The target was the 26S proteasome regulatory subunit Rpn6 N-terminal domain-containing protein from Boreoeutheria.

Target sequence: MAAAAVVEFQREASIDILHSIVKRDIQENDEEAVQVKEQSILELGSLLAKTGQAAELGGLLKYVRPFLNSISKAKAARLVRSLLDLFLDMEAATGQEVELCLDGEIA

Starting nanobody, numbered sequentially along the chain: QVQLQESGGGLVQAGGSLRLSCAASGSTLIIAARGWYRQAPGKEREFVATISNNGRTLYADSVKGRFTISRDNAKNTVYLQMNSLKPEDTAVYYCAVMALLRYGSSDLENYWGQGTQVTVSS

Predicted structure:
């Protein structure tokens, strides 16, 4: 088995674990848990962008929508901007057009 | 603070079988995958097999069809069933855990056991 296959396996394993953390229910008044989930969403988004997984990155924004409701509007806006920047960077690098479906909960 | 304990190594004749076990204990690591590596004298450590948290597997070409990795989540243990052993399989076998150091990191780190000797005589 080539070394590239092991690296790819490890990257997919990272994505799987981050996805499970992102899915985890947290107490909204637990600031550490909120920060960890926010960080995990960003790291997952970064890995999906680096691996060109456009559909999965678009799905991440839809999936995190309930979490946006559980944090301040300022934090939600920063998180959405960070994820949009990842989409734009990935689209520029791959030429892939990614549908962003984000309703007005940031406003 | 993860501790990895390998067992099941030993001396076996070519064509024989061994089953390695690796129990993990400790706290605080988010384990993405478990695996086995091996190192023969004078050689670099090489990949043997890995199994992810969701059950996907990957094998080195040299062991495909002869080795099977499996896990028992209730016992926090990973196994390597080694069949049709060859003298070339002689090595110290290391259990490895691929884990995130902390929540929110995408960086996987390998944590290693102390190794168990497998010797295949001709």
């Amino acid at each position: 088995m080539a070394a590239a296959a092991v690296v790819e396996f490890q990257r997919e394993a990272s994505i799987d674990i981050l996805h499970s953390i992102v899915k985890r229910d947290i107490q909204e008044n637990d600031e550490e848990a909120v920060q960890v989930k926010e960080q995990s969403i960003l790291e997952l988004g970064s890995l999906l962008a680096k691996t060109g997984q456009a559909a999965e990155l678009g799905g991440l924004l839809k999936y995190v929508r309930p979490f946006l409701n559980s944090i301040s509007k300022a934090k939600a806006a920063r998180l959405v901007r960070s994820l949009l920047d990842l989409f734009l960077d990935m689209e520029a690098a791959t030429g892939q057009e990614v549908e962003l479906c984000l309703d007005g909960e940031i406003a | 603070q993860v501790q990895l304990q390998e067992s099941g190594g030993g001396l076996v004749q070519a064509g024989g079988s061994l089953r390695l076990s690796c129990a993990a204990s400790g706290s605080t690591l988010i384990i993405a995958a478990r695996g086995w590596y091996r190192q023969a004298p004078g050689k670099e450590r090489e990949f043997v097999a890995t199994i992810s948290n969701n059950g996907r597997t990957l094998y080195a070409d040299s062991v495909k069809g002869r080795f099977t990795i499996s896990r028992d989540n209730a016992k926090n243990t990973v196994y390597l069933q080694m069949n049709s052993l060859k003298p070339e399989d002689t090595a110290v076998y290391y259990c490895a855990v691929m884990a995130l150091l902390r929540y929110g990191s995408s960086d996987l780190e390998n944590y290693w056991g102390q190794g168990t000797q497998v010797t295949v005589s001709s």

All structures and binding effects described here were computed predictions, not measurements.

## Step 1: T50→I and S52→R

Introducing T50→I and S52→R into the starting nanobody was predicted to loosen its grip greatly. Both small CDR2 residues had rested against target F9, and the variant could not be placed reliably on the target. Larger side chains may have crowded the aromatic ring, although neither edit could be blamed individually. Both were discarded.

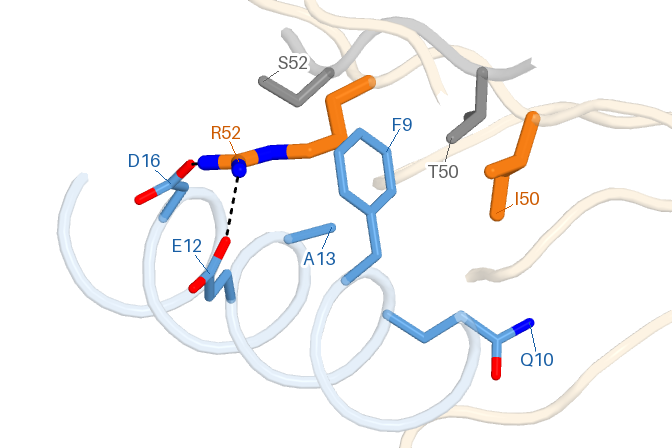
S52→R and T50→I are shown near target F9, E12 and D16, with old side chains in gray, new ones in orange and target residues in blue. Dashes in these pictures mark polar contacts in a single prediction; the text goes by what most predictions agree on, which may be fewer bonds.

## Step 2: L58→W and Y103→R

With L58→W and Y103→R, the modelled binding was far looser, and the starting sequence was retained. Binder L58 in CDR2 had covered target A5, V6 and F9, while Y103 in CDR3 had touched target I21 and V36 and hydrogen-bonded to R24. No dependable complex emerged. Tryptophan may have been too bulky, or the new arginine repelled by target R24.

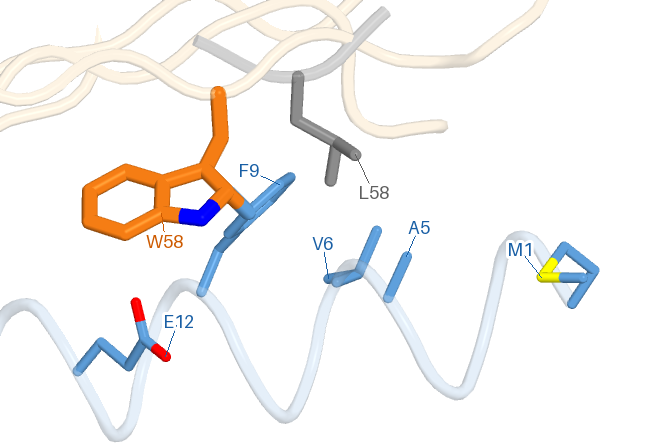
L58→W is shown beside target A5, V6 and F9.

## Step 3: N54→Q and L58→T

After the CDR2 edits N54→Q and L58→T, affinity was expected to decrease, and neither was kept. Binder N54 had hydrogen-bonded to target D16, and L58 had occupied the target's A5, V6 and F9 patch. The variant's placement was uncertain, but a shorter, more polar threonine would plausibly cover that nonpolar surface less well.

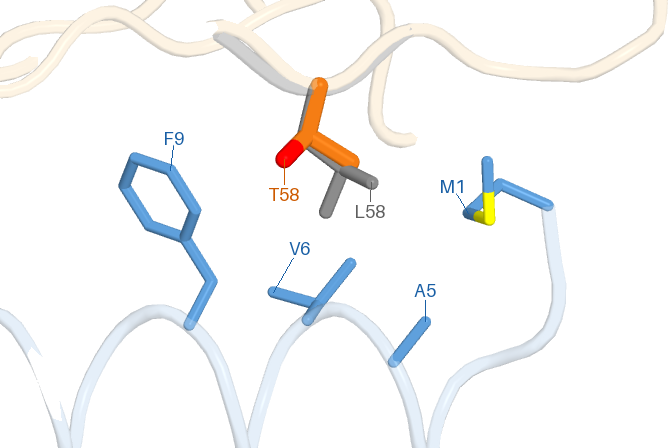
L58→T is laid onto the earlier design's pose, near target A5, V6 and F9.

## Step 4: M98→L and L100→K

The CDR3 variant carrying M98→L and L100→K was predicted to bind more tightly, and became the parent sequence for subsequent edits. Binder L98 kept methionine's contact with target Q10 but not with F9. K100 exchanged packing against target I17 for a salt bridge to E43, a plausible source of the gain, though it was not tested alone. Elsewhere, binder I30 reached target I21, and D107 settled against the similarly charged target E43. Binder S106 and L108 lost their packing against target L47 and Q10, respectively.

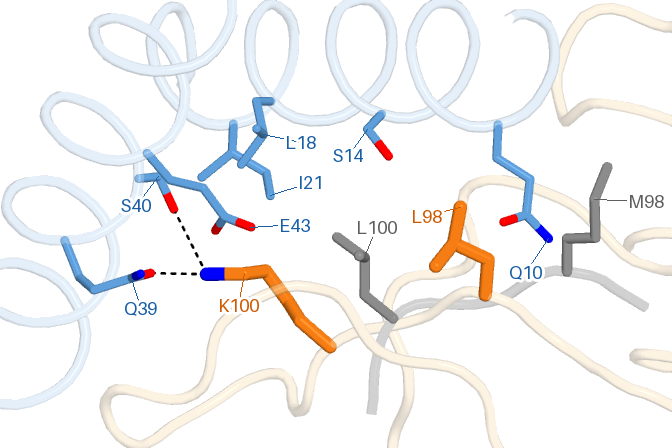
L100→K and M98→L are shown with target residues including Q10, I21, Q39 and E43.

## Step 5: I30→L and N110→F

Assessed for binding, the I30→L and N110→F variant was predicted to be much weaker than the parent sequence and was dropped. Binder I30 in CDR1 had lain against target I17 and I21, whereas N110 in CDR3 had only grazed target Q10. Without a credible model of the complex, altered branching at position 30 could not be distinguished from added bulk at 110 as the cause.

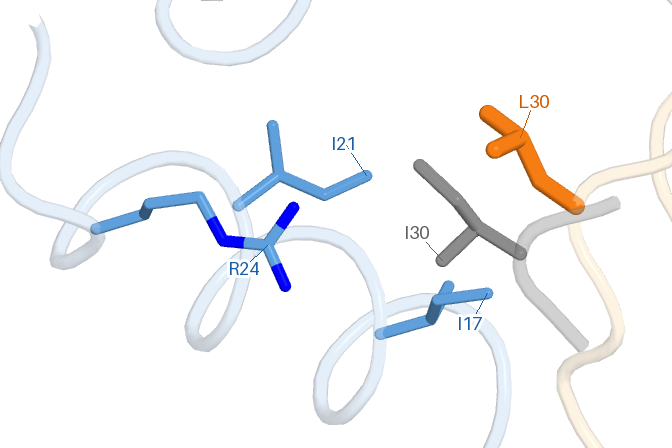
I30→L is shown near target I17, I21 and R24.

## Step 6: L58→F and G104→Y

Grafting L58→F and G104→Y onto the parent sequence sharply loosened its predicted grip, so both were rejected. Binder L58 had still covered target A5, V6 and F9, while G104 in CDR3 by then had no persistent partner. The variant found no reliable binding position. A rigid ring may have fitted the leucine site poorly, or tyrosine may have disturbed CDR3.

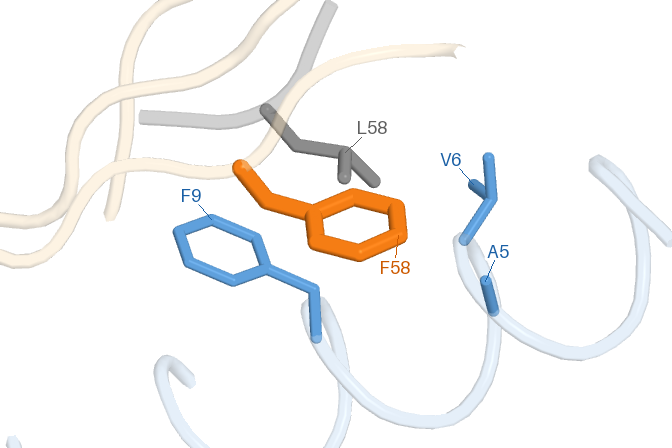
L58→F is shown against target A5, V6 and F9.

## Step 7: D107→L

With D107→L in CDR3, the nanobody was predicted to bind about as well as the parent sequence, which was retained. Leucine preserved the packing against target E43 while removing a negative charge from its vicinity. The apparent repulsion may therefore have cost little, or its relief was offset by the loss of a polar group.

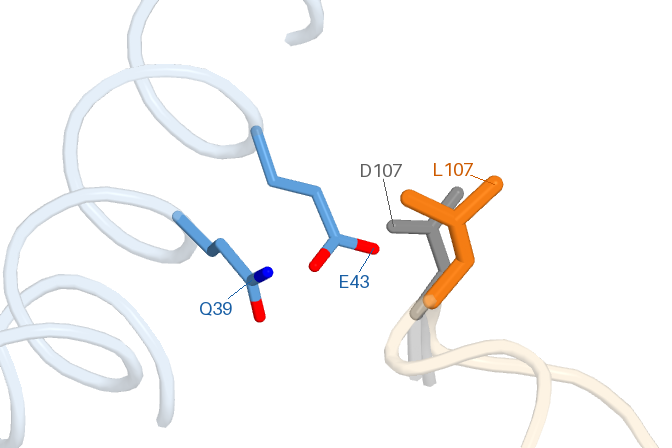
D107→L is shown beside target Q39 and E43.

## Step 8: L58→S and S105→A

Following L58→S and S105→A, affinity was expected to fall steeply, and the pair was set aside. Binder S105 in CDR3 had merely brushed target Q39, in contrast to the packing of L58 against target A5, V6 and F9. No trustworthy complex was obtained. Loss of leucine's hydrophobic surface seemed the likelier explanation, though the edits were not separated.

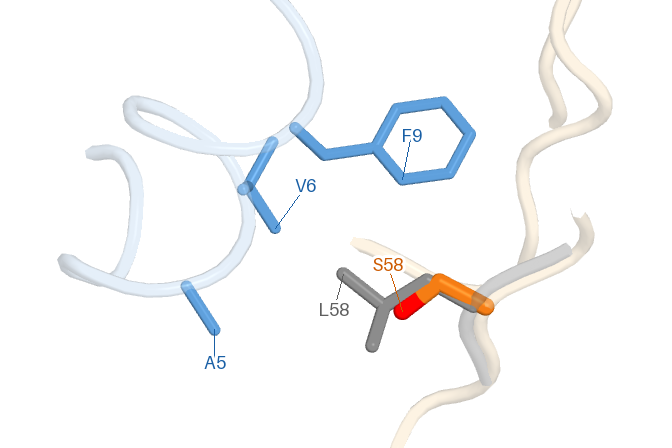
L58→S is superimposed on the earlier design's pose, with target A5, V6 and F9.

## Step 9: L29→Y and G104→P

The variant combining L29→Y and G104→P was computed to bind more tightly than the parent sequence and replaced it. Neither original residue had engaged the target consistently. In CDR1, Y29 now lay against target I21, R24 and V36 and hydrogen-bonded to R24, while P104 only skimmed target Q35. Binder N53, K100 and S105 gained packing against target I17, I21 and V36, respectively, and N54 lost its hydrogen bond to target D16. Tyrosine's ring and hydroxyl appeared suited to this mixed surface, but proline may also have helped by stiffening CDR3.

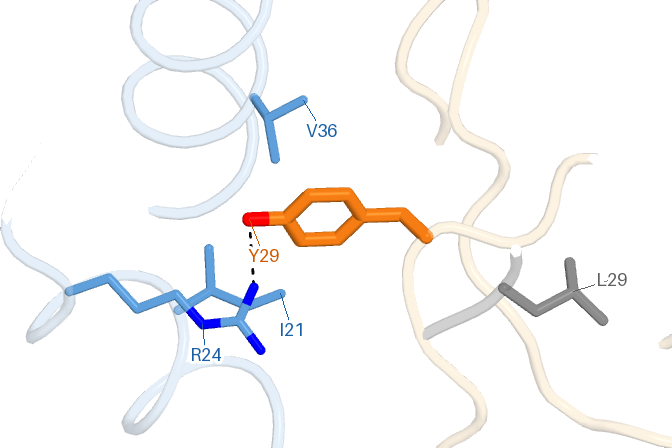
L29→Y is shown with target I21, R24 and V36.

## Step 10: S52→T

When S52→T was assessed, its predicted binding was about as strong as that of the parent sequence, and it was not adopted. Threonine met target F9 as serine had, while binder A32 and L58 lost touch with target A13 and A5, respectively. An extra methyl group seemed tolerable here but offered no net benefit.

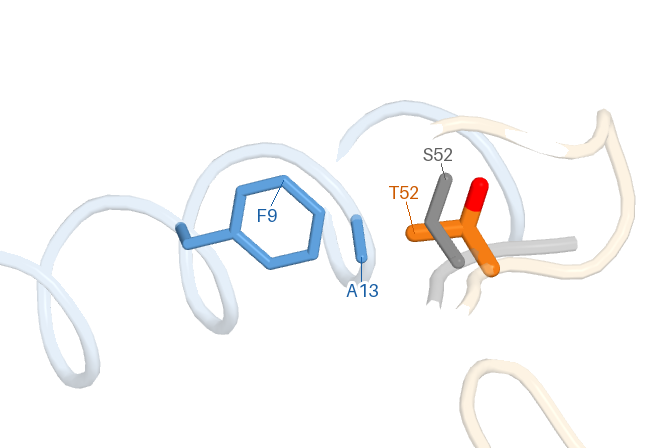
S52→T is shown near target F9 and A13.

## Step 11: A32→V

Placing A32→V in CDR1 of the parent sequence greatly weakened its modelled grip, so alanine was kept. Alanine had sat against target A13 and I17, whereas valine met A13 and S14, and the nanobody shifted. Binder K100 gained packing against target E43, but Y29 lost its contacts with target I21 and R24, including the hydrogen bond. The branched side chain apparently needed more room than this site allowed.

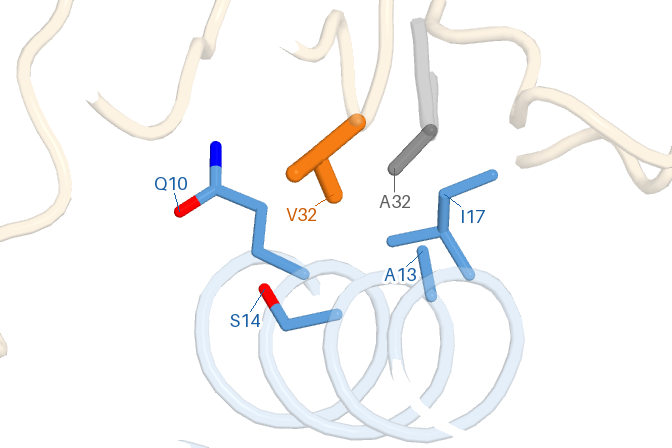
A32→V is shown among target Q10, A13, S14 and I17.

## Step 12: T28→I

With T28→I in CDR1, the nanobody was predicted to bind more tightly, and the edit entered the parent sequence. Neither threonine nor isoleucine made a lasting contact with the target, so the contacts did not explain the improvement.

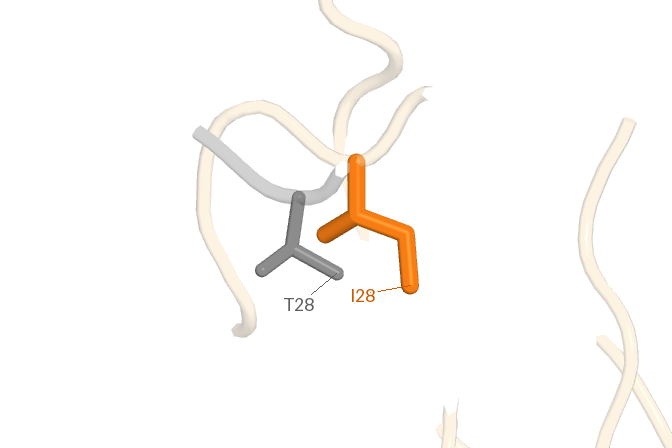
T28→I is shown with no target residue close enough to be drawn.

## Step 13: Y29→R and T50→H

Given Y29→R and T50→H, affinity was expected to decrease, and the parent sequence stood. Binder R29 kept the contact with target V36 and formed a salt bridge to E32, but gave up tyrosine's interactions with I21 and R24. H50 still touched target F9. Binder K100 lost its hydrogen bond to target Q39, and S105 its contacts with target Q35 and V36. The new charge pair seemingly could not repay these losses, although histidine may also have contributed.

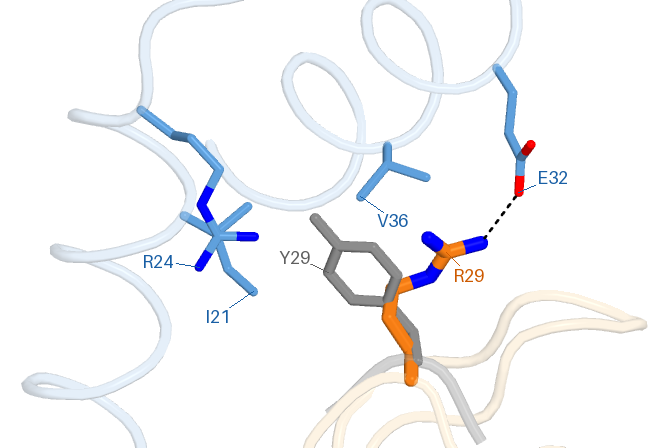
Y29→R is shown with target I21, R24, E32 and V36.

## Step 14: D107→R and L108→R

The variant bearing D107→R and L108→R was predicted to bind more loosely than the parent sequence and was discarded. Binder D107 had hydrogen-bonded to target Q39 and touched E43, yet R107 found no stable partner despite its complementary charge. L108 had nestled against target S14, I17 and L18, with a backbone hydrogen bond to E43, whereas R108 packed and hydrogen-bonded only with S14. Binder N54 regained its bond to target D16, but K100 and S105 lost the same contacts as in step 13. Together, the arginines appeared to unsettle CDR3.

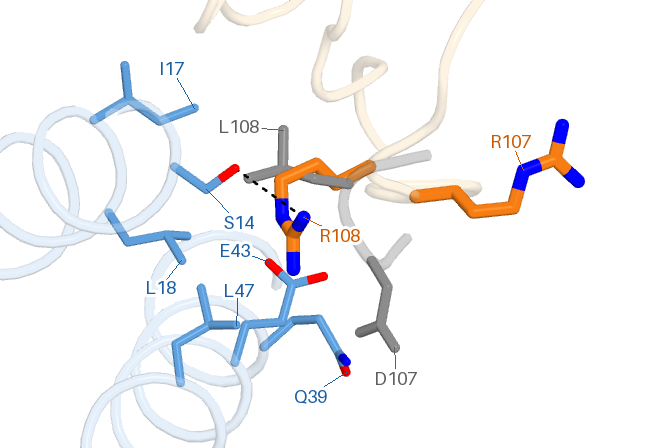
L108→R and D107→R are shown near target S14, I17, L18, Q39 and E43.

## Step 15: R56→E and D107→E

On assessment, the R56→E and D107→E variant bound far less strongly in the predictions and was not carried forward. Binder R56 in CDR2 had leaned on target F9 and formed a salt bridge with E12, while D107 had adjoined target Q39 and E43. No convincing arrangement was found. Charge reversal at position 56 probably turned attraction into repulsion, although the longer acid at 107 could also have mattered.

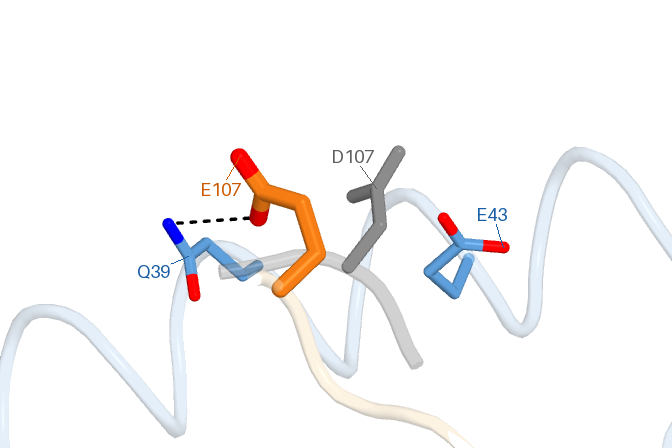
D107→E is shown next to target Q39 and E43.

## Step 16: I51→A and L98→A

Adding I51→A and L98→A to the parent sequence was predicted to loosen its grip severely, and both were rejected. Position 51 in CDR2 remained marginally in touch with target F9, and A98 still met target Q10. However, binder Y29 and K100 both lost contact with target I21, and Y29 no longer hydrogen-bonded to target R24. The larger side chains may have supported the binding loops from within.

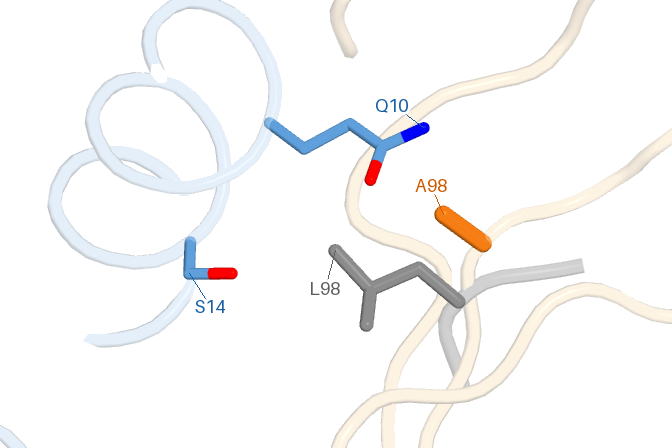
L98→A is shown near target Q10 and S14.

## Step 17: N54→S

For N54→S, modelled binding was much like that of the parent sequence, which remained unchanged. Binder N54 had by then only a glancing contact with target D16, and serine made no consistent contact, suggesting that this position contributed little.

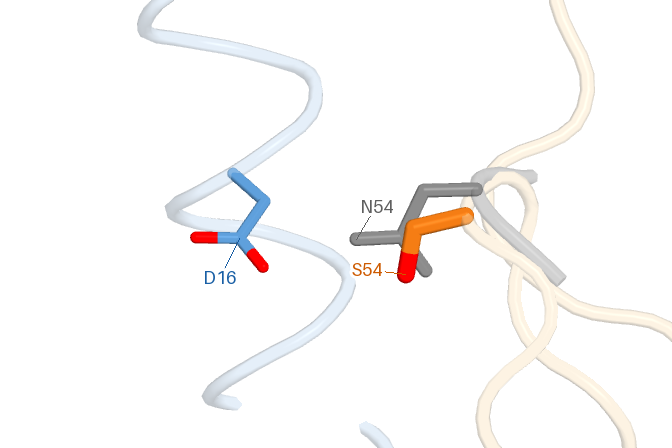
N54→S is shown with target D16.

## Step 18: L58→T

With L58→T alone, affinity was expected to drop sharply, and leucine was retained. Its packing against target A5, V6 and F9 gave way to a complex that could not be modelled with confidence. This isolated the importance of position 58 and suggested, without proving, that replacing leucine had contributed to the earlier paired losses.

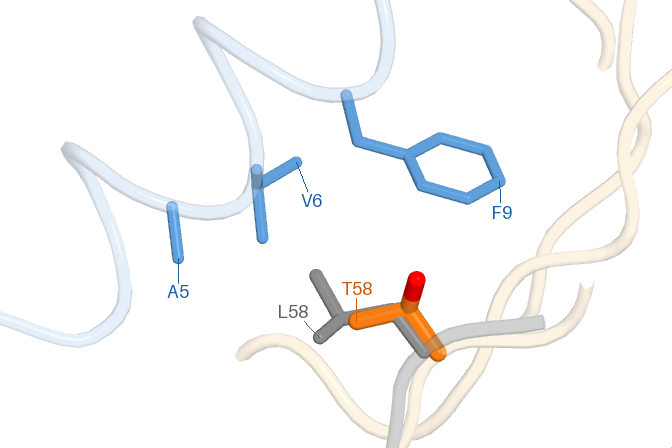
L58→T is overlaid on the earlier design's pose, beside target A5, V6 and F9.

## The final design and the target's preferences

The best design arose in step 12 and carried T28→I, L29→Y, M98→L, L100→K and G104→P. It was predicted to bind far better than the starting nanobody, through a confidently modelled interface.

Final sequence: QVQLQESGGGLVQAGGSLRLSCAASGSIYIIAARGWYRQAPGKEREFVATISNNGRTLYADSVKGRFTISRDNAKNTVYLQMNSLKPEDTAVYYCAVLAKLRYPSSDLENYWGQGTQVTVSS

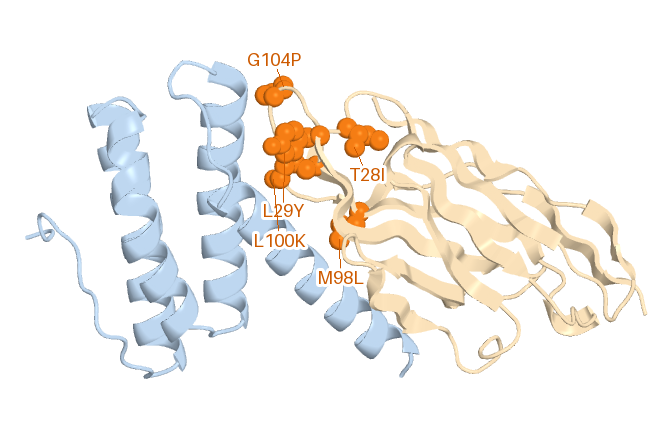
The final complex is shown with the target in pale blue, the binder in pale orange and the side chains that differ from the start as orange spheres.

The predictions favored leucine at binder position 58 against target A5, V6 and F9, since every variant with an aromatic or small polar replacement fared worse. They also favored a small alanine at 32, facing target I17. Both preferences were supported by single edits, as was the unexplained benefit of isoleucine at 28.

Paired edits pointed more tentatively to small residues at binder positions 50 and 52 around target F9, arginine at 56 opposite target E12, isoleucine at 30 against target I17, and tyrosine at 29 across target I21, R24 and V36. In CDR3, the favored combination comprised leucine at 98 on target Q10, lysine at 100 paired with target E43, proline at 104, and leucine at 108 against target S14, I17 and L18.

Binder positions 52, 54 and 107 tolerated threonine, serine and leucine, respectively, without gain. The predictions disfavored added bulk at 32, along with variants that reversed the charge at 56, trimmed both 51 and 98 to alanine, or put arginine in place of side chains covering the target's hydrophobic surface.